Researcher: The target is oligoribonuclease, with this sequence: MQQPLVWVDLEMTGLDPERHHIVEIAVIVTDGALEREQEGPDLVVTAPAGALEAMDPVVVRMHEASGLIGEIRAATLTVGQAESQVLRFLTEHVPDSRSAPLAGNSVHADRAFLRRHMPELEAYVHYRNVDVSTIKELARRWYPEAFEDAPAKDDGHRALADIRASIQELRYYRRSVFR

The starting minibinder is: NEELQDEFRAEVRALIEYLAALFDDDDYEEFAEELDELMDEFFEEAEDDEDYEEEAEEEFDEFFKKYRGYGDFVSKFPFVFKFIMKEFIKRLNQ

The two are predicted to dock like this:
Amino acid sequence: MQQPLVWVDLEMTGLDPERHHIVEIAVIVTDGALEREQEGPDLVVTAPAGALEAMDPVVVRMHEASGLIGEIRAATLTVGQAESQVLRFLTEHVPDSRSAPLAGNSVHADRAFLRRHMPELEAYVHYRNVDVSTIKELARRWYPEAFEDAPAKDDGHRALADIRASIQELRYYRRSVFR
Amino acid sequence: NEELQDEFRAEVRALIEYLAALFDDDDYEEFAEELDELMDEFFEEAEDDEDYEEEAEEEFDEFFKKYRGYGDFVSKFPFVFKFIMKEFIKRLNQ
């Protein structure tokens, strides 16, 4: 793919990369023009039992609503095993290490978790981000009609669905505020 | 049931604050205030009618549609809110 982007979304047990754990990771690779997509794995990652019981009640509710909580409890895939599977997918579709930016919404948060818990994966992607939330912030300030007219995102269920919503959001802004 | 209403309102507030923090969205207060007003109307309707769940969902969907461009947190909030609301309604009917 020309000028590939590595789209990632994580589900976590909380907001602090030092205290909390990755419980789901999904990836999609697109070209720079967002014309082609290669769907990668969507992996549920096991967490220590103490980690699940220590979750903030709001986080528990979010994962109950999405159905993820039961899958986490049943999961046997470790974070290191999940990292290896994602890396195999990336090396096949993005063969040049450190060549593709990390993409998503508020993707700095995902990168912080990757740096802590999946450092080989974080090192494989480029240090630059393509953050759709940054584009949205500029649209809110500079193109308020485009911001107000943005289609509803029907997501928030699981990591892969959230990536697809982020890609569609970037496609919308590309056609509405970029030439 | 005021106790259940207070629990639901507190849970919704916690959800708003958590999602705003996750997305670094500091403008959630206007959203929260208007949602509080809509919840007041919902609680009044819950006293009157067995079908209030369907009517409430339509009113909340109209509210979320109004705010769909507001920020990243509004894209995830409606799904979790409806889950919490349905559990509240089940408890109210017990």

Modeller: Every structure and binding outcome here is a model's prediction rather than a measurement.

Researcher: What does R68K+V74R+F79Q do to the binder?

Modeller: It is predicted to bind far worse, so the starting design remains the parent, the best design so far. There, binder Arg68 in helix 3 hydrogen-bonds to the backbone of target Ala150. In helix 4, Phe79 rests against target Ala65, Ser66 and His157, while Val74 has no stable partner. The variant cannot be placed reliably, which leaves the cause open.

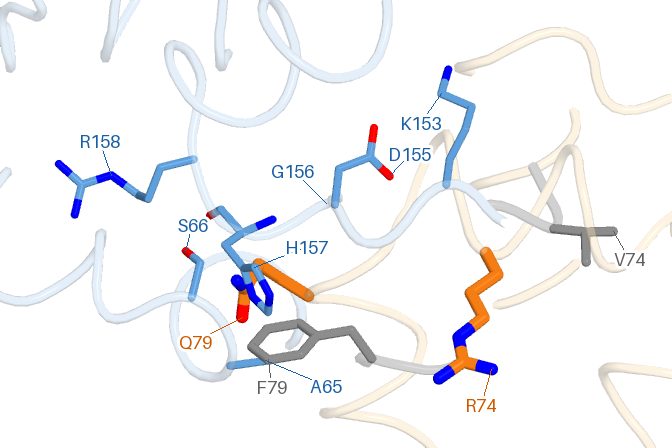
F79Q and V74R overlaid on the parent's pose near target Ala65, Ser66 and His157, with old side chains gray, new ones orange and target residues blue. Only one of the repeated predictions is pictured each time, with dashes for its possible hydrogen bonds; some don't hold up in repeat predictions, and the text doesn't count them.

Researcher: And A14E+K76S+F79Y?

Modeller: That comes out far behind in the prediction. Binder Lys76 forms salt bridges with target Glu11 and Asp162, which serine trades for hydrogen bonds to target Asp155 and His157. Tyr79 still meets target Ala65, and position 14 only grazes target Val58 either way. Losing a positive charge beside acidic residues is a plausible cause.

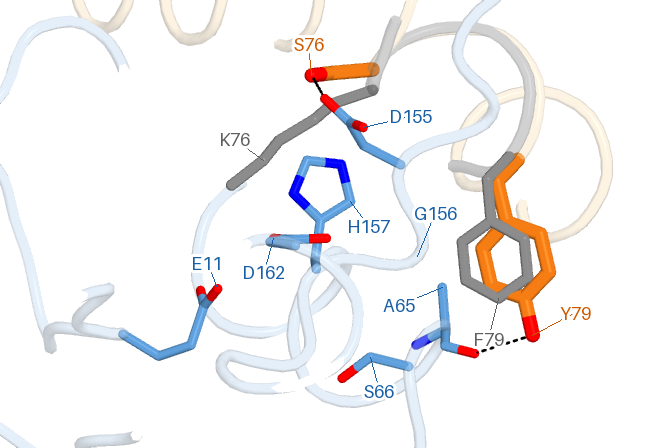
F79Y and K76S with target Glu11, Ala65, Asp155 and Asp162.

Researcher: What about Y18A+A21D+L22F, all in helix 1?

Modeller: It underperforms in silico. Binder Tyr18 covers a hydrophobic patch of target Leu15, Val58, Val59 and Met62, which alanine hardly reaches. Phe22 only brushes target Leu15, where leucine packed, and Asp21 finds no steady partner. The binder shifts, perhaps because this patch is less well filled.

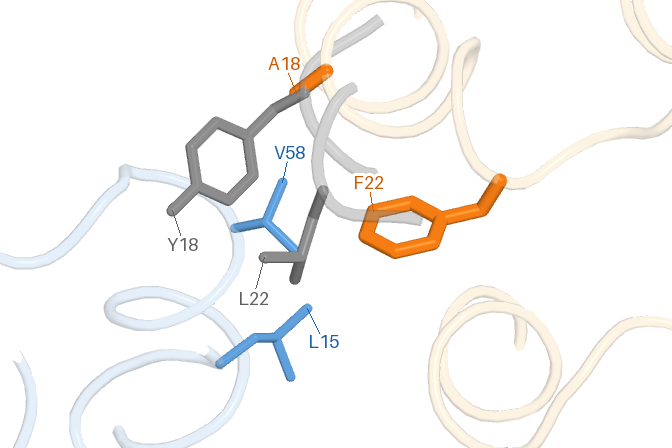
Y18A and L22F near target Leu15 and Val58, with the parent overlaid on the new pose.

Researcher: How does A21V+R68E+I84A fare?

Modeller: By the score, it is far inferior. Binder Glu68 loses arginine's hold on target Ala150 and Ala152, whereas positions 21 and 84 had little contact to lose. A glutamate side chain cannot donate a hydrogen bond to a backbone carbonyl, which may contribute.

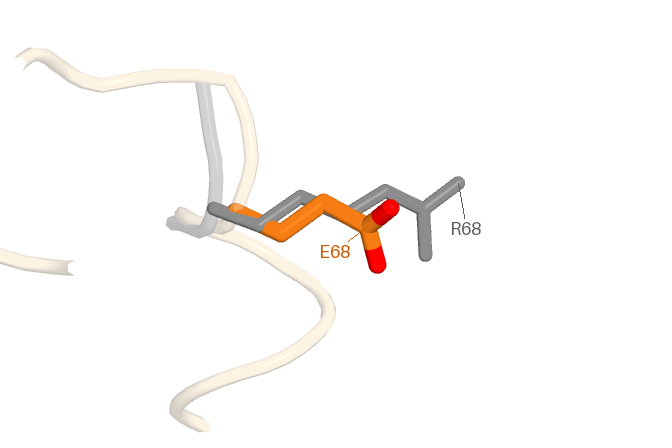
R68E with the parent overlaid on the new pose and no target residue near enough to draw.

Researcher: What happens with E11P+R68M+E87P?

Modeller: Predicted binding is far worse. In the parent, binder Glu11 and Glu87 both pair with target Arg61. Prolines remove those charges and tend to disrupt helices, while Met68 lacks arginine's hydrogen-bonding group. Any of these could matter, but no dependable pose emerges to check.

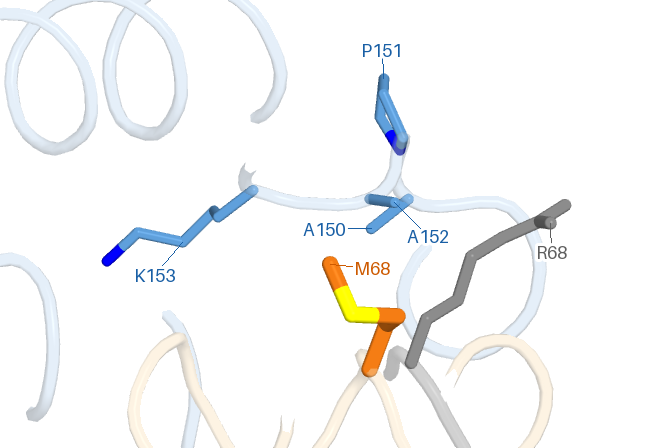
R68M overlaid on the parent's pose beside target Ala150 and Ala152.

Researcher: And L15R+F79K+E87M?

Modeller: It falls far behind in the prediction, with no trustworthy placement. Binder Leu15 in helix 1 normally sits on target Val58 and Met62, and Phe79 on target Ala65. Burying charges there is probably costly, and Met87 also gives up the salt bridge to target Arg61.

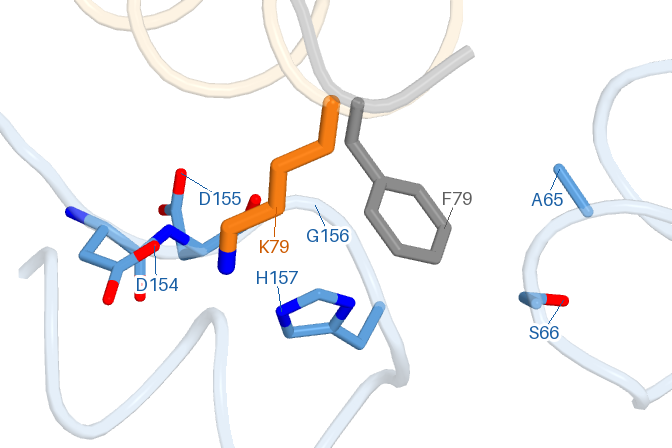
F79K overlaid on the parent's pose near target Ala65, Ser66 and His157.

Researcher: What does A21F+D72E+I84L give?

Modeller: It is about level in silico, so the parent stays. Binder Phe21 gains packing against target Leu15, but Leu22 loses it. In helix 4, Glu72 keeps the hydrogen bond to target Ser133, swaps target Asn105 for Ser106 and drops the salt bridge to target Lys136. Position 84 stays marginal. The gains and losses may cancel.

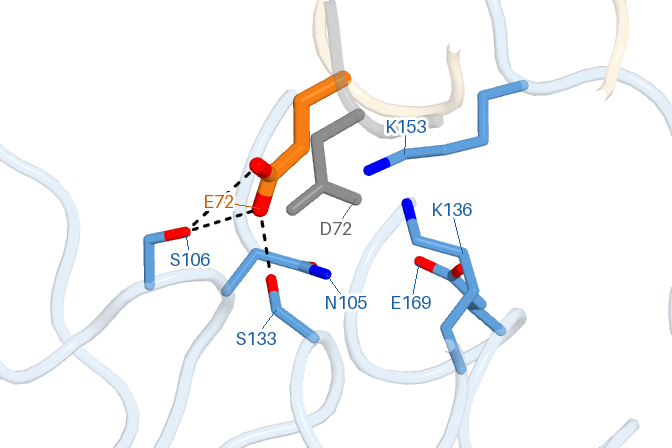
D72E among target Asn105, Ser106, Ser133 and Lys136.

Researcher: How about L15H+L22I+G69A?

Modeller: This variant is predicted to bind worse. Binder His15 keeps target Val58 but exchanges Met62 for Arg61, Ile22 still meets target Leu15, and Ala69 gains contact with target Phe147. Polar histidine may suit the hydrophobic patch less than leucine, though helix 4 also loses contacts.

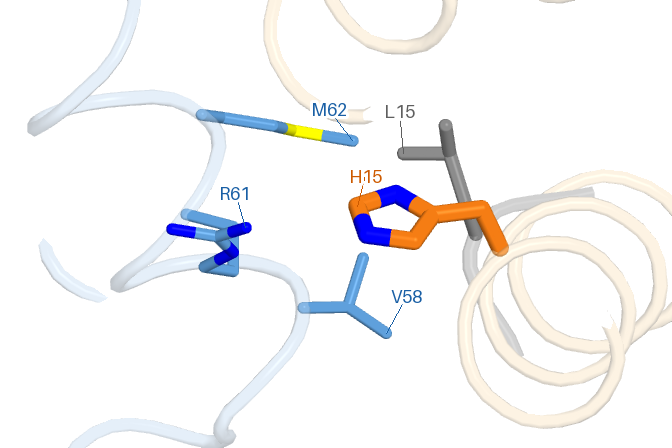
L15H with target Val58, Arg61 and Met62.

Researcher: And D25V+K76R+F79N?

Modeller: It underperforms badly in silico. Binder Asp25 lies in a loop without a stable partner, Arg76 preserves the charge facing target Glu11 and Asp162, and Asn79 replaces the ring at target Ala65 with a short amide. With the pose uncertain, contacts cannot explain the drop.

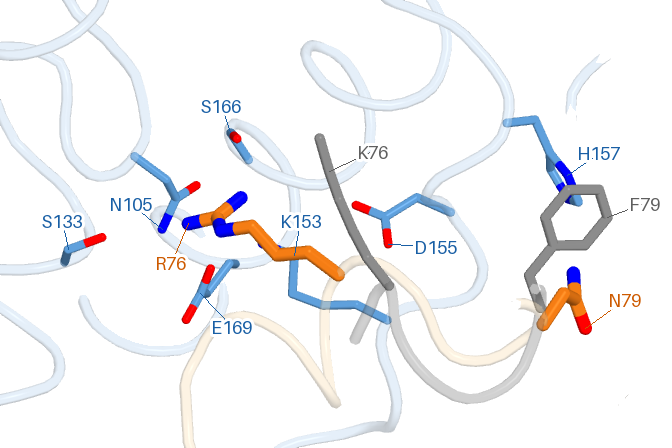
K76R and F79N overlaid on the parent's pose near target Lys153, Asp155 and His157.

Researcher: What comes of Y28V+P78K+F79Q?

Modeller: It comes out ahead in the prediction and becomes the parent. Binder Gln79 keeps target Ala65 and Ser66 but releases His157. Positions 28 and 78 make no lasting contact before or after, although removing proline may steady helix 4. Binder Phe23 and Tyr70 gain backbone hydrogen bonds to target Ser106 and Lys136 respectively, while binder Asp72 loses its links to target Asn105, Ser133 and Lys136. F79Q also appears in an earlier losing variant, so the combination seems to matter.

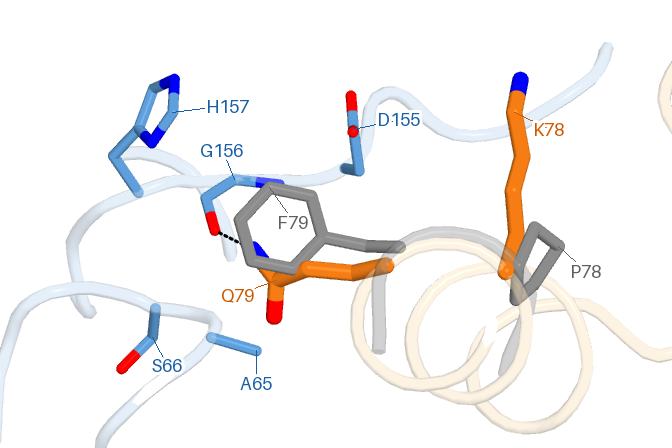
F79Q and P78K near target Ala65, Ser66 and His157.

Researcher: On that parent, what does A14R+L15D+F83Y do?

Modeller: It is far inferior by the score, and its placement is unresolved. Binder Asp15 puts a charge where leucine meets target Val58, which seems the likeliest problem. But Arg14 adds bulk nearby, and Tyr83 adds a hydroxyl to the ring lying against target Glu64 and Ala65, so neither is cleared.

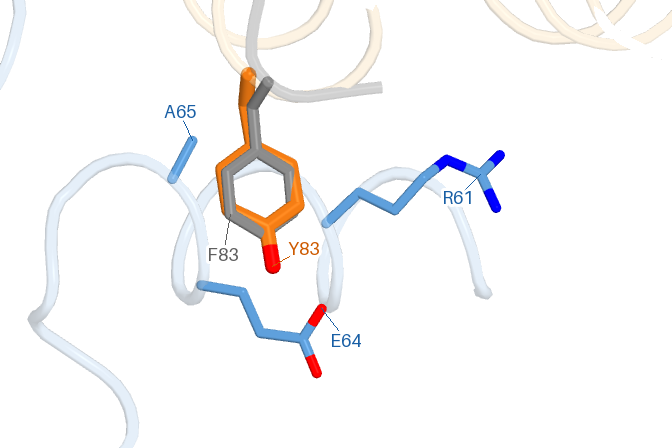
F83Y beside target Arg61, Glu64 and Ala65.

Researcher: And L15I+Y18F+D25S?

Modeller: The prediction puts it behind. Binder Ile15 and Phe18 keep their predecessors' hydrophobic partners, and Ser25 removes a like charge near target Glu137, so local contacts don't explain it. The cost may lie elsewhere, since the backbone hydrogen bonds of binder Phe23 and Tyr70 disappear.

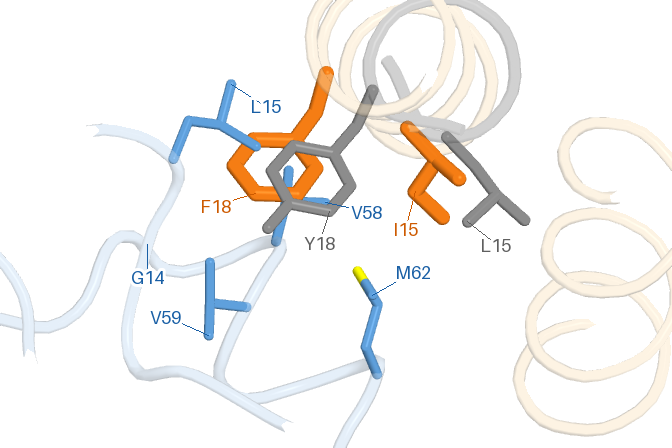
Y18F and L15I against target Leu15, Val58, Val59 and Met62.

Researcher: What about R68K+G69H+K76R?

Modeller: It outperforms the parent in silico and replaces it. Binder Lys68 retains target Ala150 and Ala152, though not the backbone bond to Glu148. His69 lies against target Phe147 and Glu148, filling space glycine left open. Arg76 restores salt bridges to target Glu11 and Asp162, where the outgoing parent's lysine only meets target Met62. Either gain could help, but neither is isolated, and K76R also occurs in a losing variant.

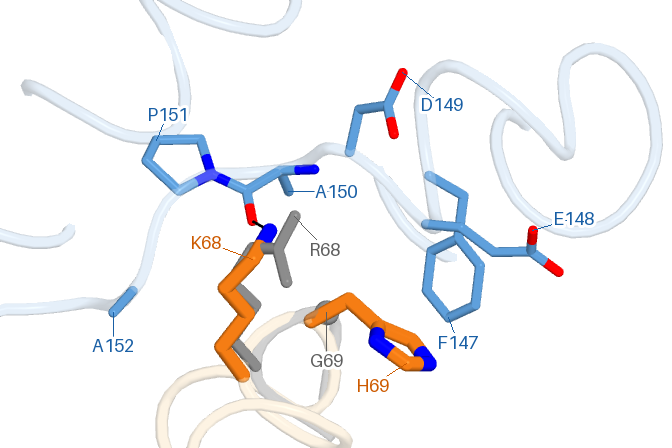
R68K and G69H alongside target Phe147, Glu148, Ala150 and Ala152.

Researcher: How does L15M+L19I+D72W compare with that?

Modeller: It is predicted to bind worse. Binder Trp72 spreads over target Asn105, Lys153, His157, Asp162 and Ala165, but forfeits aspartate's salt bridge to Lys153. In helix 1, Ile19 nearly loses target Met62, and Met15 reaches target Arg61 as binder Glu11 stops packing there. The added surface apparently fails to repay those losses.

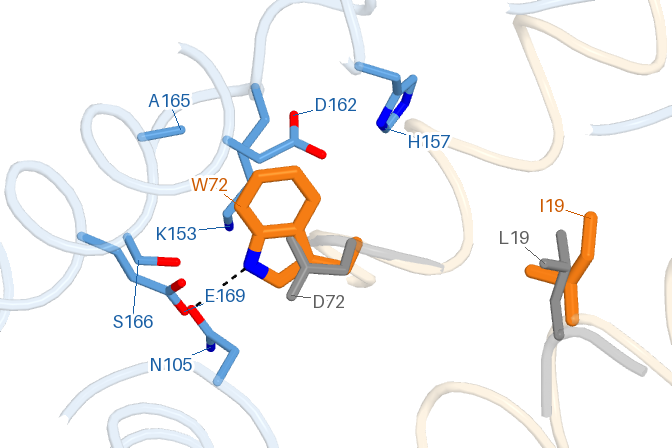
D72W and L19I, with target Asn105, Lys153, His157 and Asp162.

Researcher: And E11D+F23M+R76A?

Modeller: That comes out far behind in the prediction. Binder Asp11 keeps the salt bridge to target Arg61 without the packing, and Met23 loses the backbone bond to target Ser106. Ala76 cannot pair with target Glu11 and Asp162, and binder His69 loses its packing too. The resemblance to the K76S variant suggests that the charge at 76 matters.

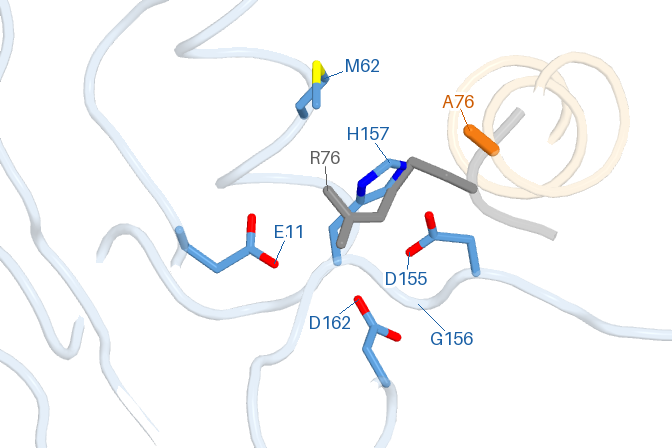
R76A with target Glu11, Met62, Asp155 and Asp162.

Researcher: Which design is best overall?

Modeller: The one carrying Y28V+P78K+F79Q and R68K+G69H+K76R, which is predicted to bind far better than the start and has a confidently modelled interface. Its sequence is: NEELQDEFRAEVRALIEYLAALFDDDDVEEFAEELDELMDEFFEEAEDDEDYEEEAEEEFDEFFKKYKHYGDFVSRFKQVFKFIMKEFIKRLNQ

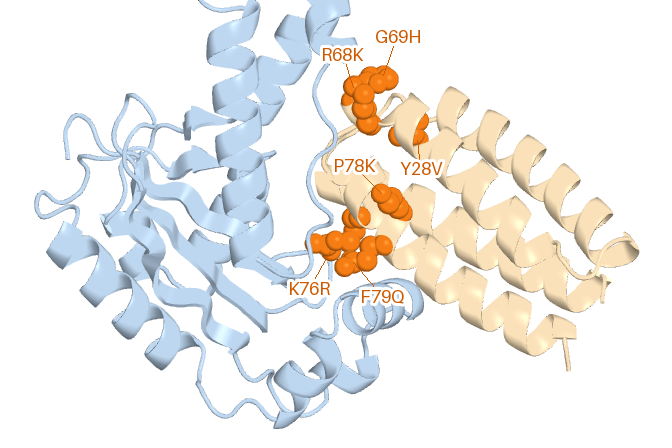
The final complex, with the target pale blue, the binder pale orange and side chains that differ from the start as orange spheres.

Researcher: What does this target want from a binder?

Modeller: The substitutions come in groups, so preferences at single positions are inferences. The predictions favor a hydrophobic face on helix 1, with binder Leu15, Tyr18, Leu19 and Leu22 covering target Leu15, Val58, Val59 and Met62. Around it they favor complementary charges: binder Glu11 and Glu87 at target Arg61, binder Asp27 at target Arg140, an acid at binder 72 near target Lys153, and a long positive side chain at binder 76 for target Glu11 and Asp162.

In helix 3, they favor a basic hydrogen-bond donor at 68 for the backbone of target Ala150, with His69 against target Phe147. In helix 4, Gln79, Val80 and Phe83 cover the surface around target Ala65.

They disfavor variants that put polar or charged residues at binder 15, shrink Tyr18, remove the positive charge at 68 or 76, or introduce prolines into the contacting helices. Extra bulk, even with new contacts, does not ensure better predicted binding.